The starting design is a 78-residue minibinder that lies against a largely hydrophobic patch on a calcium-binding protein from Microvirga. Nothing here comes from a binding experiment: every structure and outcome is computed.

Target sequence: MPYNYILRDAFGGRIDSNTDVIYGKESNQTNGGKDVIKGLGGNDTIYANSGNDIIDAGTGDDLINSGFGDDIFYFGQNSGYDTIKDFGHSTGNRDKIVVDGIYNGYFKSLFTGEVVLKFDHNRDGSTDAWVLLSGVGESEWLSAGNVIVTNPSASEFVLAKAELAKWDQANASFFGV

Starting binder: MLKTKKDKEKGITYIYNENDELLFKIKRLSEKTVVFMDKDDKVYLRYDGKTITYTKDFKDIVKKYGGSLFRIIDEGLQ

Folding the sequences together gives this model.
């Protein structure tokens, strides 16, 4: 079943670095709600809704509400400080985090007890990006397995890169190329 | 956009705005005690290795500067 390649514009056709709100399709809609979403730049809010989605929030500090389904969150260069509101890795949801870079472990927020993941995308030994897993404590995180995918040959990594490239192709005319 | 610079010898993380103006500091006073303060050393938050205490003004500061500052503080207290 193909993916919907969601264009980021919720407010009238411009691609810019401003804060956007982006909506994916629901599972009862086209292609079973399977969406590829790119936020590009800006501090975006993404509602992927139901369906098995692939989400590249892009650069900036983004808020991602992935909804139901087995979702892939892709984090690449300059991903900033992002938040995933509903990361589901138990009870039948098998979300994966694909990192184009090094996973530098996590810390537990001293304020909330929630897990903050650390990434080194440029491989210089320093953390350059963070992901807050809202509602996910350390115990839940440590009991999860095989959630972080950094191997470029892994199936989730290959799938994410392929579908993100198809997103670029599907939306090329909006970028003037 | 906030920028940080760490002085490991003094145990201080300096926090700057995009114009390189110093706004805040995170200072480690001991193995367990860390404080968040402004450029004039007024303390807004203290972590003693077990408990975080903070002034009412701390909430206003985090609201003004957003989640990026909150993450910097949370990580800096570690």
């Amino acid at each position: 079943m193909p993916y919907n390649y969601i264009l980021r514009d919720a407010f009238g056709g411009r691609i810019d670095s401003n804060t956007d709100v982006i909506y994916g399709k629901e599972s009862n809609q086209t292609n079973g709600g399977k969406d590829v979403i790119k936020g590009l730049g800006g501090n975006d809010t993404i509602y992927a809704n139901s369906g098995n989605d692939i989400i590249d929030a892009g650069t900036g500090d983004d808020l991602i509400n992935s909804g139901f389904g087995d979702d892939i969150f892709y984090f690449g260069q300059n991903s900033g400080y992002d938040t995933i509101k509903d990361f589901g890795h138990s009870t039948g949801n098998r979300d994966k985090i694909v990192v184009d870079g090094i996973y530098n472990g996590y810390f537990k927020s001293l304020f909330t007890g929630e897990v903050v993941l650390k990434f080194d995308h440029n491989r210089d030994g320093s953390t350059d990006a963070w992901v807050l897993l809202s509602g996910v404590g350390e115990s839940e995180w440590l009991s999860a397995g095989n959630v972080i995918v950094t191997n470029p040959s892994a199936s989730e990594f290959v799938l994410a890169k392929a579908e993100l490239a198809k997103w670029d192709q599907a939306n090329a005319s909006f970028f003037g190329v | 956009m906030l920028k940080t610079k760490k002085d490991k010898e003094k145990g201080i993380t300096y926090i700057y705005n995009e114009n390189d103006e110093l706004l805040f500091k995170i200072k480690r006073l001991s193995e367990k005690t860390v404080v968040f303060m402004d450029k004039d050393d007024k303390v807004y938050l203290r972590y003693d290795g077990k408990t975080i205490t903070y002034t009412k003004d701390f909430k206003d500061i985090v609201k003004k500067y957003g989640g990026s500052l909150f993450r910097i503080i949370d990580e800096g207290l570690q």

The binder's Leu45, Tyr47 and Ile52, on its strands, and Phe58, on its first helix, gather around a target loop carrying Leu110 and Phe111. The binder's second helix meets that loop through Phe70, Asp74 and Leu77, and reaches the target's strands through Arg71, Asp74 and Glu75. Its last residue, Gln78, hydrogen-bonds to the backbone of target Lys108.

## Round 1: position 59

What does glutamate in place of Lys59 do? The variant is predicted to bind more weakly, and the starting design remains the running best. Neither side chain on this first helix holds a lasting contact with the target. Elsewhere, binder Ser68 meets target Tyr81 and binder Glu75 forms a salt bridge with target Lys118, so the contacts leave the setback unexplained.

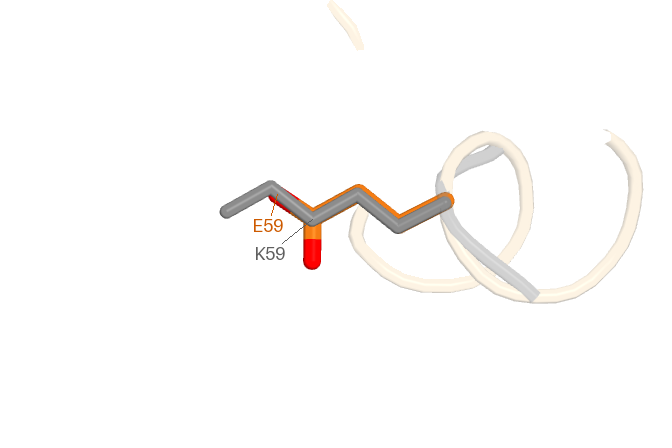
Glutamate in place of Lys59, with the old binder laid onto the new pose, the old side chain gray and the new one orange; target residues, blue in close-ups, are too distant to appear. The close-ups each come from a single predicted structure, whose polar contacts are dashed; the description keeps to bonds found in a majority of the models.

## Round 2: position 71

How does isoleucine fare in place of Arg71? It is predicted to bind more tightly and becomes the running best. Both residues reach from the second helix to target Tyr81 and Trp130, but a compact hydrocarbon probably suits these rings better than a long, flexible, charged chain. Binder Ser68 and Ile72 also settle against Tyr81, and Ser68 hydrogen-bonds to target Asp61.

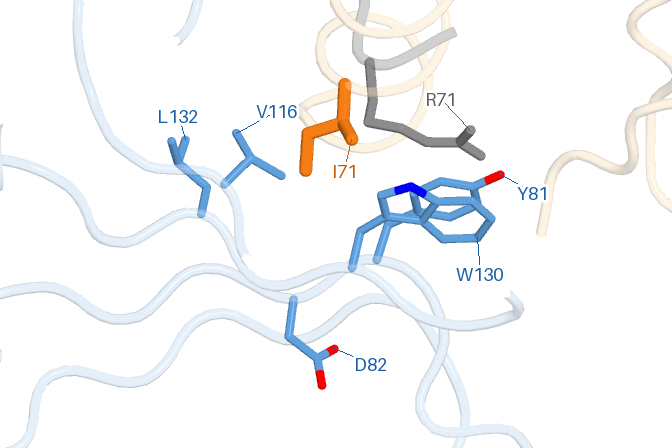
Isoleucine in place of Arg71, with target Tyr81, Val116, Trp130 and Leu132.

## Round 3: position 78

What happens with histidine in place of Gln78? The calculation rates it about level, so glutamine stays. Histidine keeps the contacts with target Phe107 and Leu110 and the hydrogen bond to the Lys108 backbone, apparently doing the same job at the binder's tip.

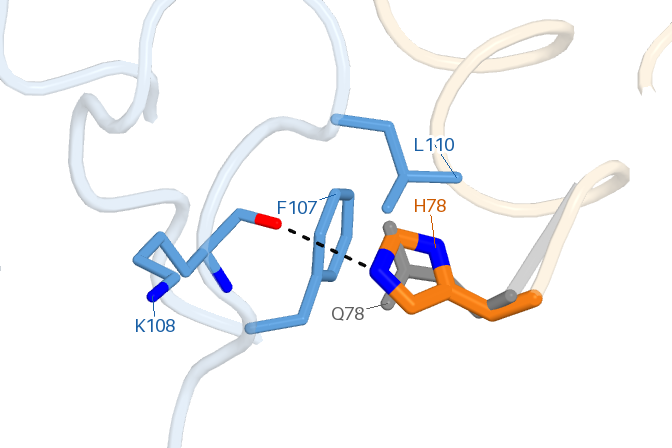
Histidine in place of Gln78, with target Phe107, Lys108 and Leu110.

## Round 4: position 68

Does glycine in place of Ser68 matter? Predicted binding hardly moves, and serine is retained. Glycine gives up the hydrogen bond to target Asp61 and only grazes that residue and Tyr81. The serine's contacts therefore seem to contribute little.

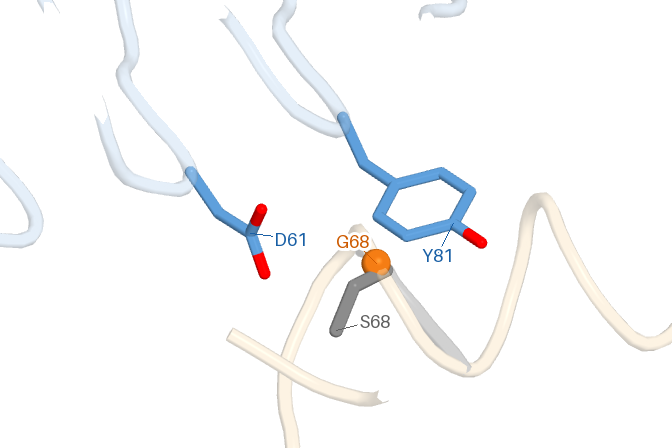
Glycine in place of Ser68, with target Asp61 and Tyr81.

## Round 5: positions 70 and 74

What comes of tyrosine in place of Phe70 together with asparagine in place of Asp74? The calculation disfavors the pair, and both are dropped. Tyr70 stays against target Phe111, reaches Leu132 and hydrogen-bonds to Ser109 and Thr112. Asn74 preserves aspartate's contacts, including hydrogen bonds to target Ser109 and the Leu110 backbone, while binder Leu77 loses Phe111. Neutralizing the aspartate could weaken those bonds, but this round cannot separate the mutations.

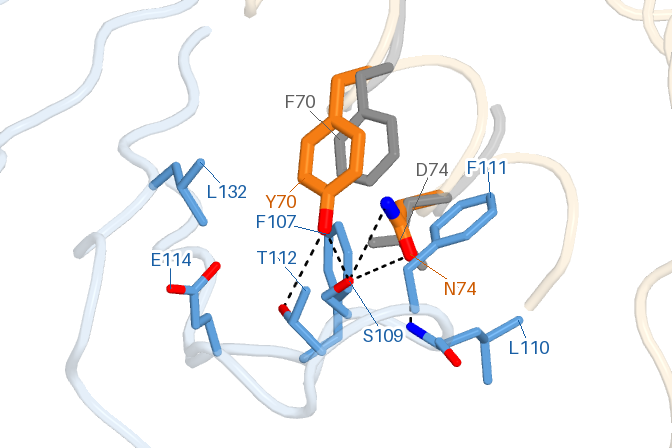
Tyrosine in place of Phe70 and asparagine in place of Asp74, with target residues including Ser109, Leu110, Phe111 and Thr112.

## Round 6: position 70

And tyrosine in place of Phe70 alone? The prediction is essentially unchanged, leaving the running best as it is. Like phenylalanine, it rests on target Phe111, this time without the extra hydrogen bonds. That points to Asn74, alone or combined with tyrosine, as the trouble in round 5.

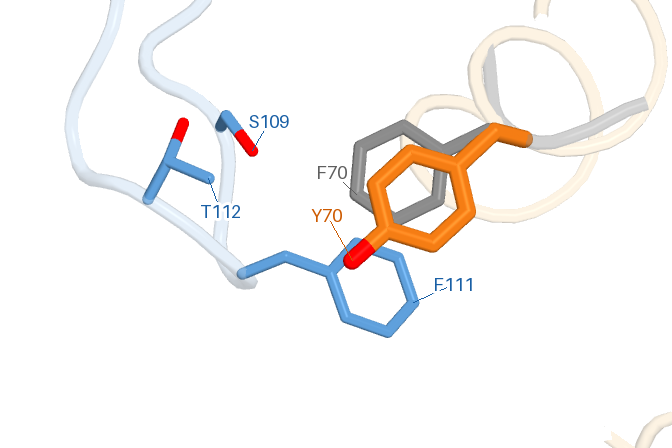
Tyrosine in place of Phe70, with target Ser109, Phe111 and Thr112.

## Round 7: positions 68 and 78

How does the binder respond to asparagine in place of both Ser68 and Gln78? It is predicted to bind far more weakly, so neither is kept. Asn68 still meets target Tyr81 but lacks the bond to Asp61. Asn78 retains only target Leu110, losing Phe107 and the Lys108 backbone bond, and binder Ile73 parts from target Phe111. Since glycine was tolerated at 68, suspicion falls on 78, though the pair cannot settle it.

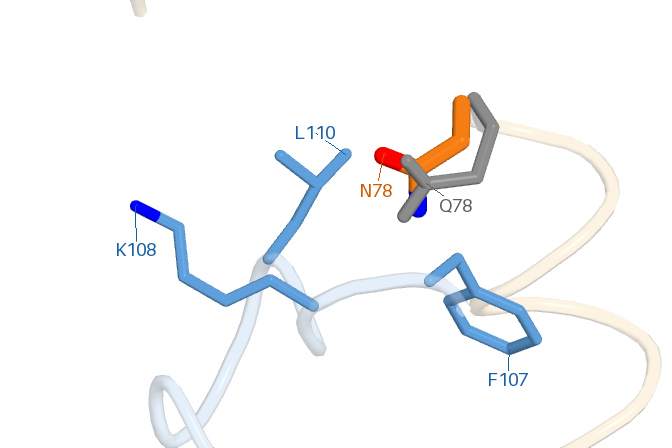
Asparagine in place of Gln78, with target Phe107, Lys108 and Leu110.

## Round 8: position 2

What about valine in place of Leu2? The calculation sees little difference, and leucine stays. Leucine only brushes target Tyr81, while valine has no persistent partner, although binder Met1 now meets target Gly60. This loop position appears peripheral.

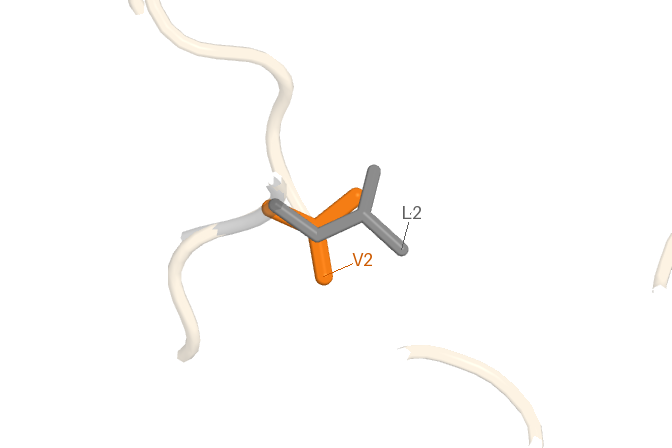
Valine in place of Leu2, with no target residue near enough to be drawn.

## Round 9: position 52

What follows from glutamine in place of Ile52? It is strongly disfavored by the calculation and discarded. Isoleucine extends from a binder strand to target Leu110 and Phe111. With glutamine, the complex cannot be placed reliably, so its contacts are unknown. A polar amide is plausibly a poor partner for these greasy side chains.

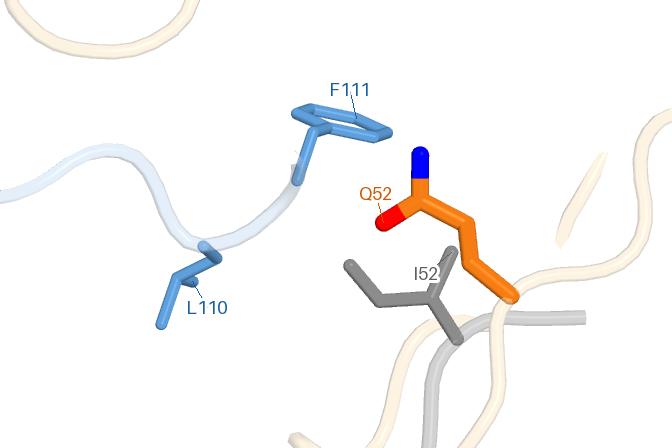
Glutamine in place of Ile52, laid onto the earlier design's pose, with target Leu110 and Phe111.

## Round 10: positions 52 and 75

How do valine in place of Ile52 and leucine in place of Glu75 fare together? The variant is predicted to bind much more weakly and is set aside. The shorter valine keeps target Phe111 but misses Leu110. Leucine remains against target Phe107 and Trp130, yet cannot accept the tryptophan's hydrogen bond as glutamate does. Either loss could matter, and new contacts from binder Phe70 and Ile71 to target Leu132 evidently do not compensate.

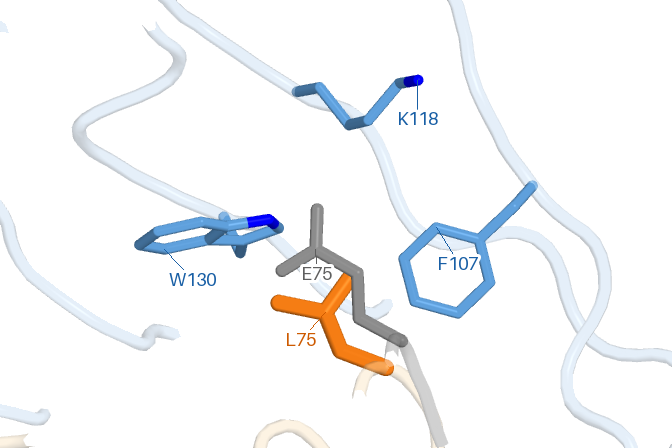
Leucine in place of Glu75, with target Phe107, Lys118 and Trp130.

## Round 11: position 70

What does leucine in place of Phe70 bring? The calculation favors it, and it joins Ile71 in the running best. The partner is still target Phe111, so the contacts alone do not explain the gain. Perhaps leucine fits beside that ring more comfortably than the bulkier phenylalanine or tyrosine.

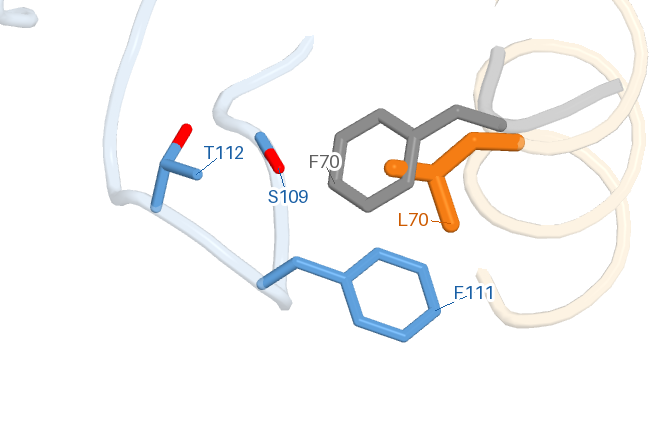
Leucine in place of Phe70, with target Ser109, Phe111 and Thr112.

## Round 12: positions 68 and 78

What if glycine in place of Ser68 is combined with histidine in place of Gln78? Predicted binding stays about the same, and neither is adopted. Each behaves as it did alone: glycine sheds the bond to target Asp61, while histidine maintains glutamine's contacts and backbone bond. Binder Met1 also meets target Tyr81, with no evident benefit.

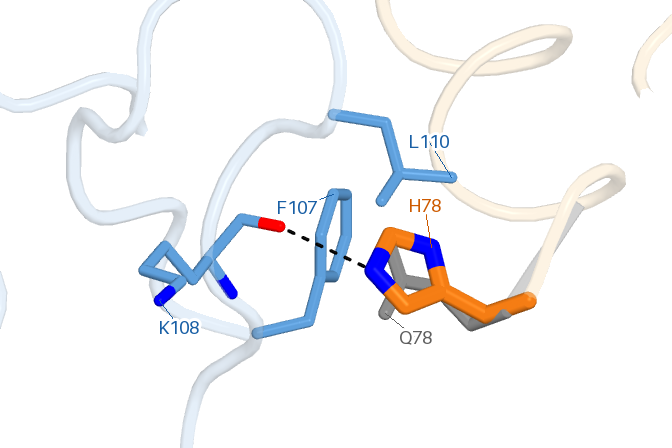
Histidine in place of Gln78, with target Phe107, Lys108 and Leu110.

## Round 13: position 78

What does asparagine in place of Gln78 do by itself? It is predicted to bind far more weakly, so glutamine remains. Contacts with target Phe107 and Leu110 survive, but the hydrogen bond to the Lys108 backbone disappears. One methylene shorter than glutamine, asparagine probably cannot span a gap that glutamine and histidine both bridge. This mutation could account for round 7 as well.

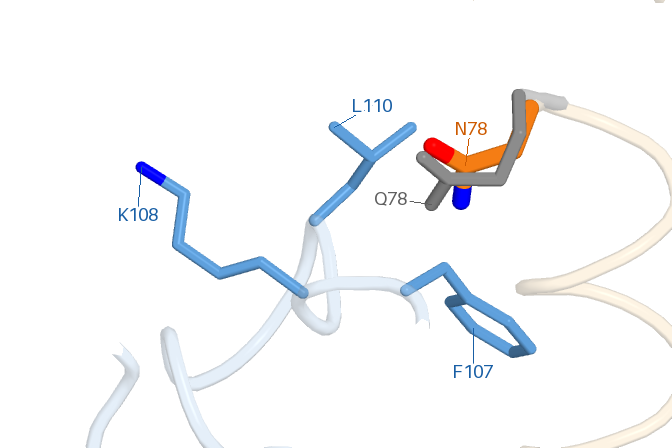
Asparagine in place of Gln78, with target Phe107, Lys108 and Leu110.

## Round 14: positions 29 and 67

What results from glutamate in place of Leu29 plus glutamine in place of Gly67? This design is predicted to bind more tightly, and both mutations enter the running best. Loop position 29 has no regular target partner before or after. Gln67 reaches target Leu132, which glycine does not, and may also steady the second helix. It offers the more visible explanation, but Glu29 could contribute indirectly.

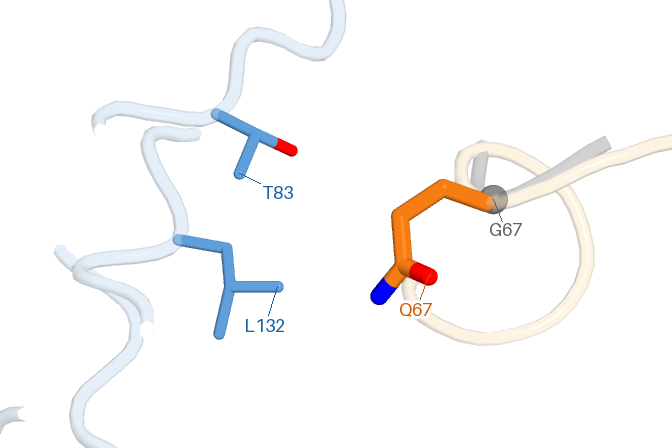
Glutamine in place of Gly67, with target Thr83 and Leu132.

## Round 15: positions 67 and 71

What about glycine in place of Gln67, along with histidine in place of Ile71? The calculation heavily disfavors the combination, and the running best stands. Glycine forfeits target Leu132. Histidine keeps target Tyr81 and Trp130 and adds Val116, but binder Ile73 and Leu77 both lose target Phe111. The polar ring may shift the helix, though its effect cannot be separated from the glycine's.

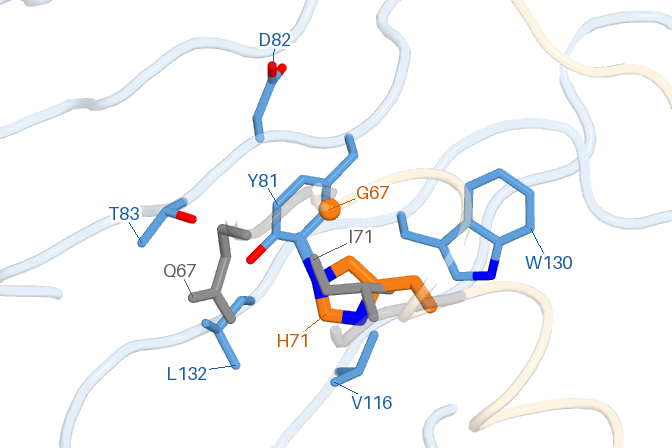
Histidine in place of Ile71 and glycine in place of Gln67, with target residues including Tyr81, Val116, Trp130 and Leu132.

## Round 16: position 72

Does leucine in place of Ile72 make a difference? The two come out roughly even in the calculation, and isoleucine stays. Leucine adds target Trp130 to the existing Tyr81 contact, and binder Met1 and Leu2 also engage Tyr81. Binder Gln78 loses target Leu110, however, so gains and losses may cancel.

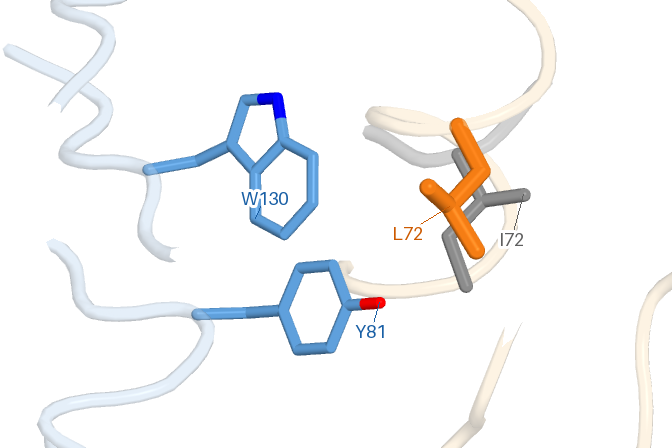
Leucine in place of Ile72, with target Tyr81 and Trp130.

## The resulting design

The overall best comes from round 14 and carries Glu29, Gln67, Leu70 and Ile71. It is predicted to bind far more tightly than the start, with a confidently modelled interface.

Final binder: MLKTKKDKEKGITYIYNENDELLFKIKRESEKTVVFMDKDDKVYLRYDGKTITYTKDFKDIVKKYGQSLLIIIDEGLQ

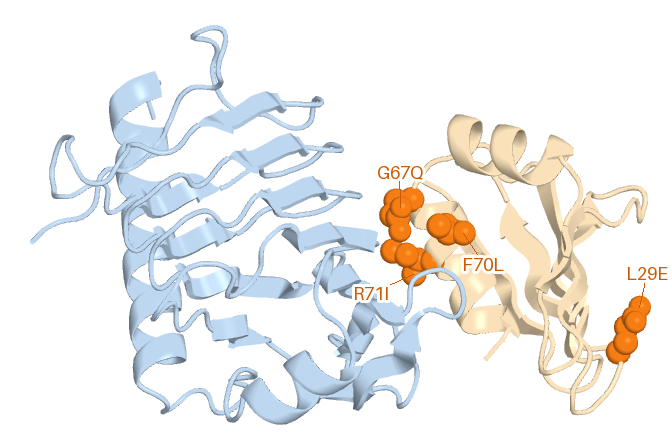
The final complex, with the target pale blue, the binder pale orange and the side chains that differ from the start as orange spheres.

## What this target wants

The predictions favor a hydrophobic cradle for target Leu110 and Phe111, built from binder Leu45, Tyr47, Ile52, Phe58, Leu70, Ile73 and Leu77. Within it, they prefer isoleucine at 52 and leucine over an aromatic ring at 70. Against target Tyr81 and Trp130 they favor isoleucine over arginine at binder position 71, with isoleucine or leucine at 72. Gln67, beside target Leu132, is favored in company with Glu29.

They also favor keeping the binder's polar anchors: Asp74 for target Ser109 and the Leu110 backbone, Glu75 for Trp130, and glutamine or histidine at 78 for the Lys108 backbone. The evidence for 74 and 75 comes only from paired mutations. Binder positions 2 and 68 tolerate valine and glycine, respectively.

The clearest things to avoid, by these calculations, are glutamine at 52 and asparagine at 78, followed by glutamate at 59. Added contacts alone are a poor guide, since several disfavored variants gain them.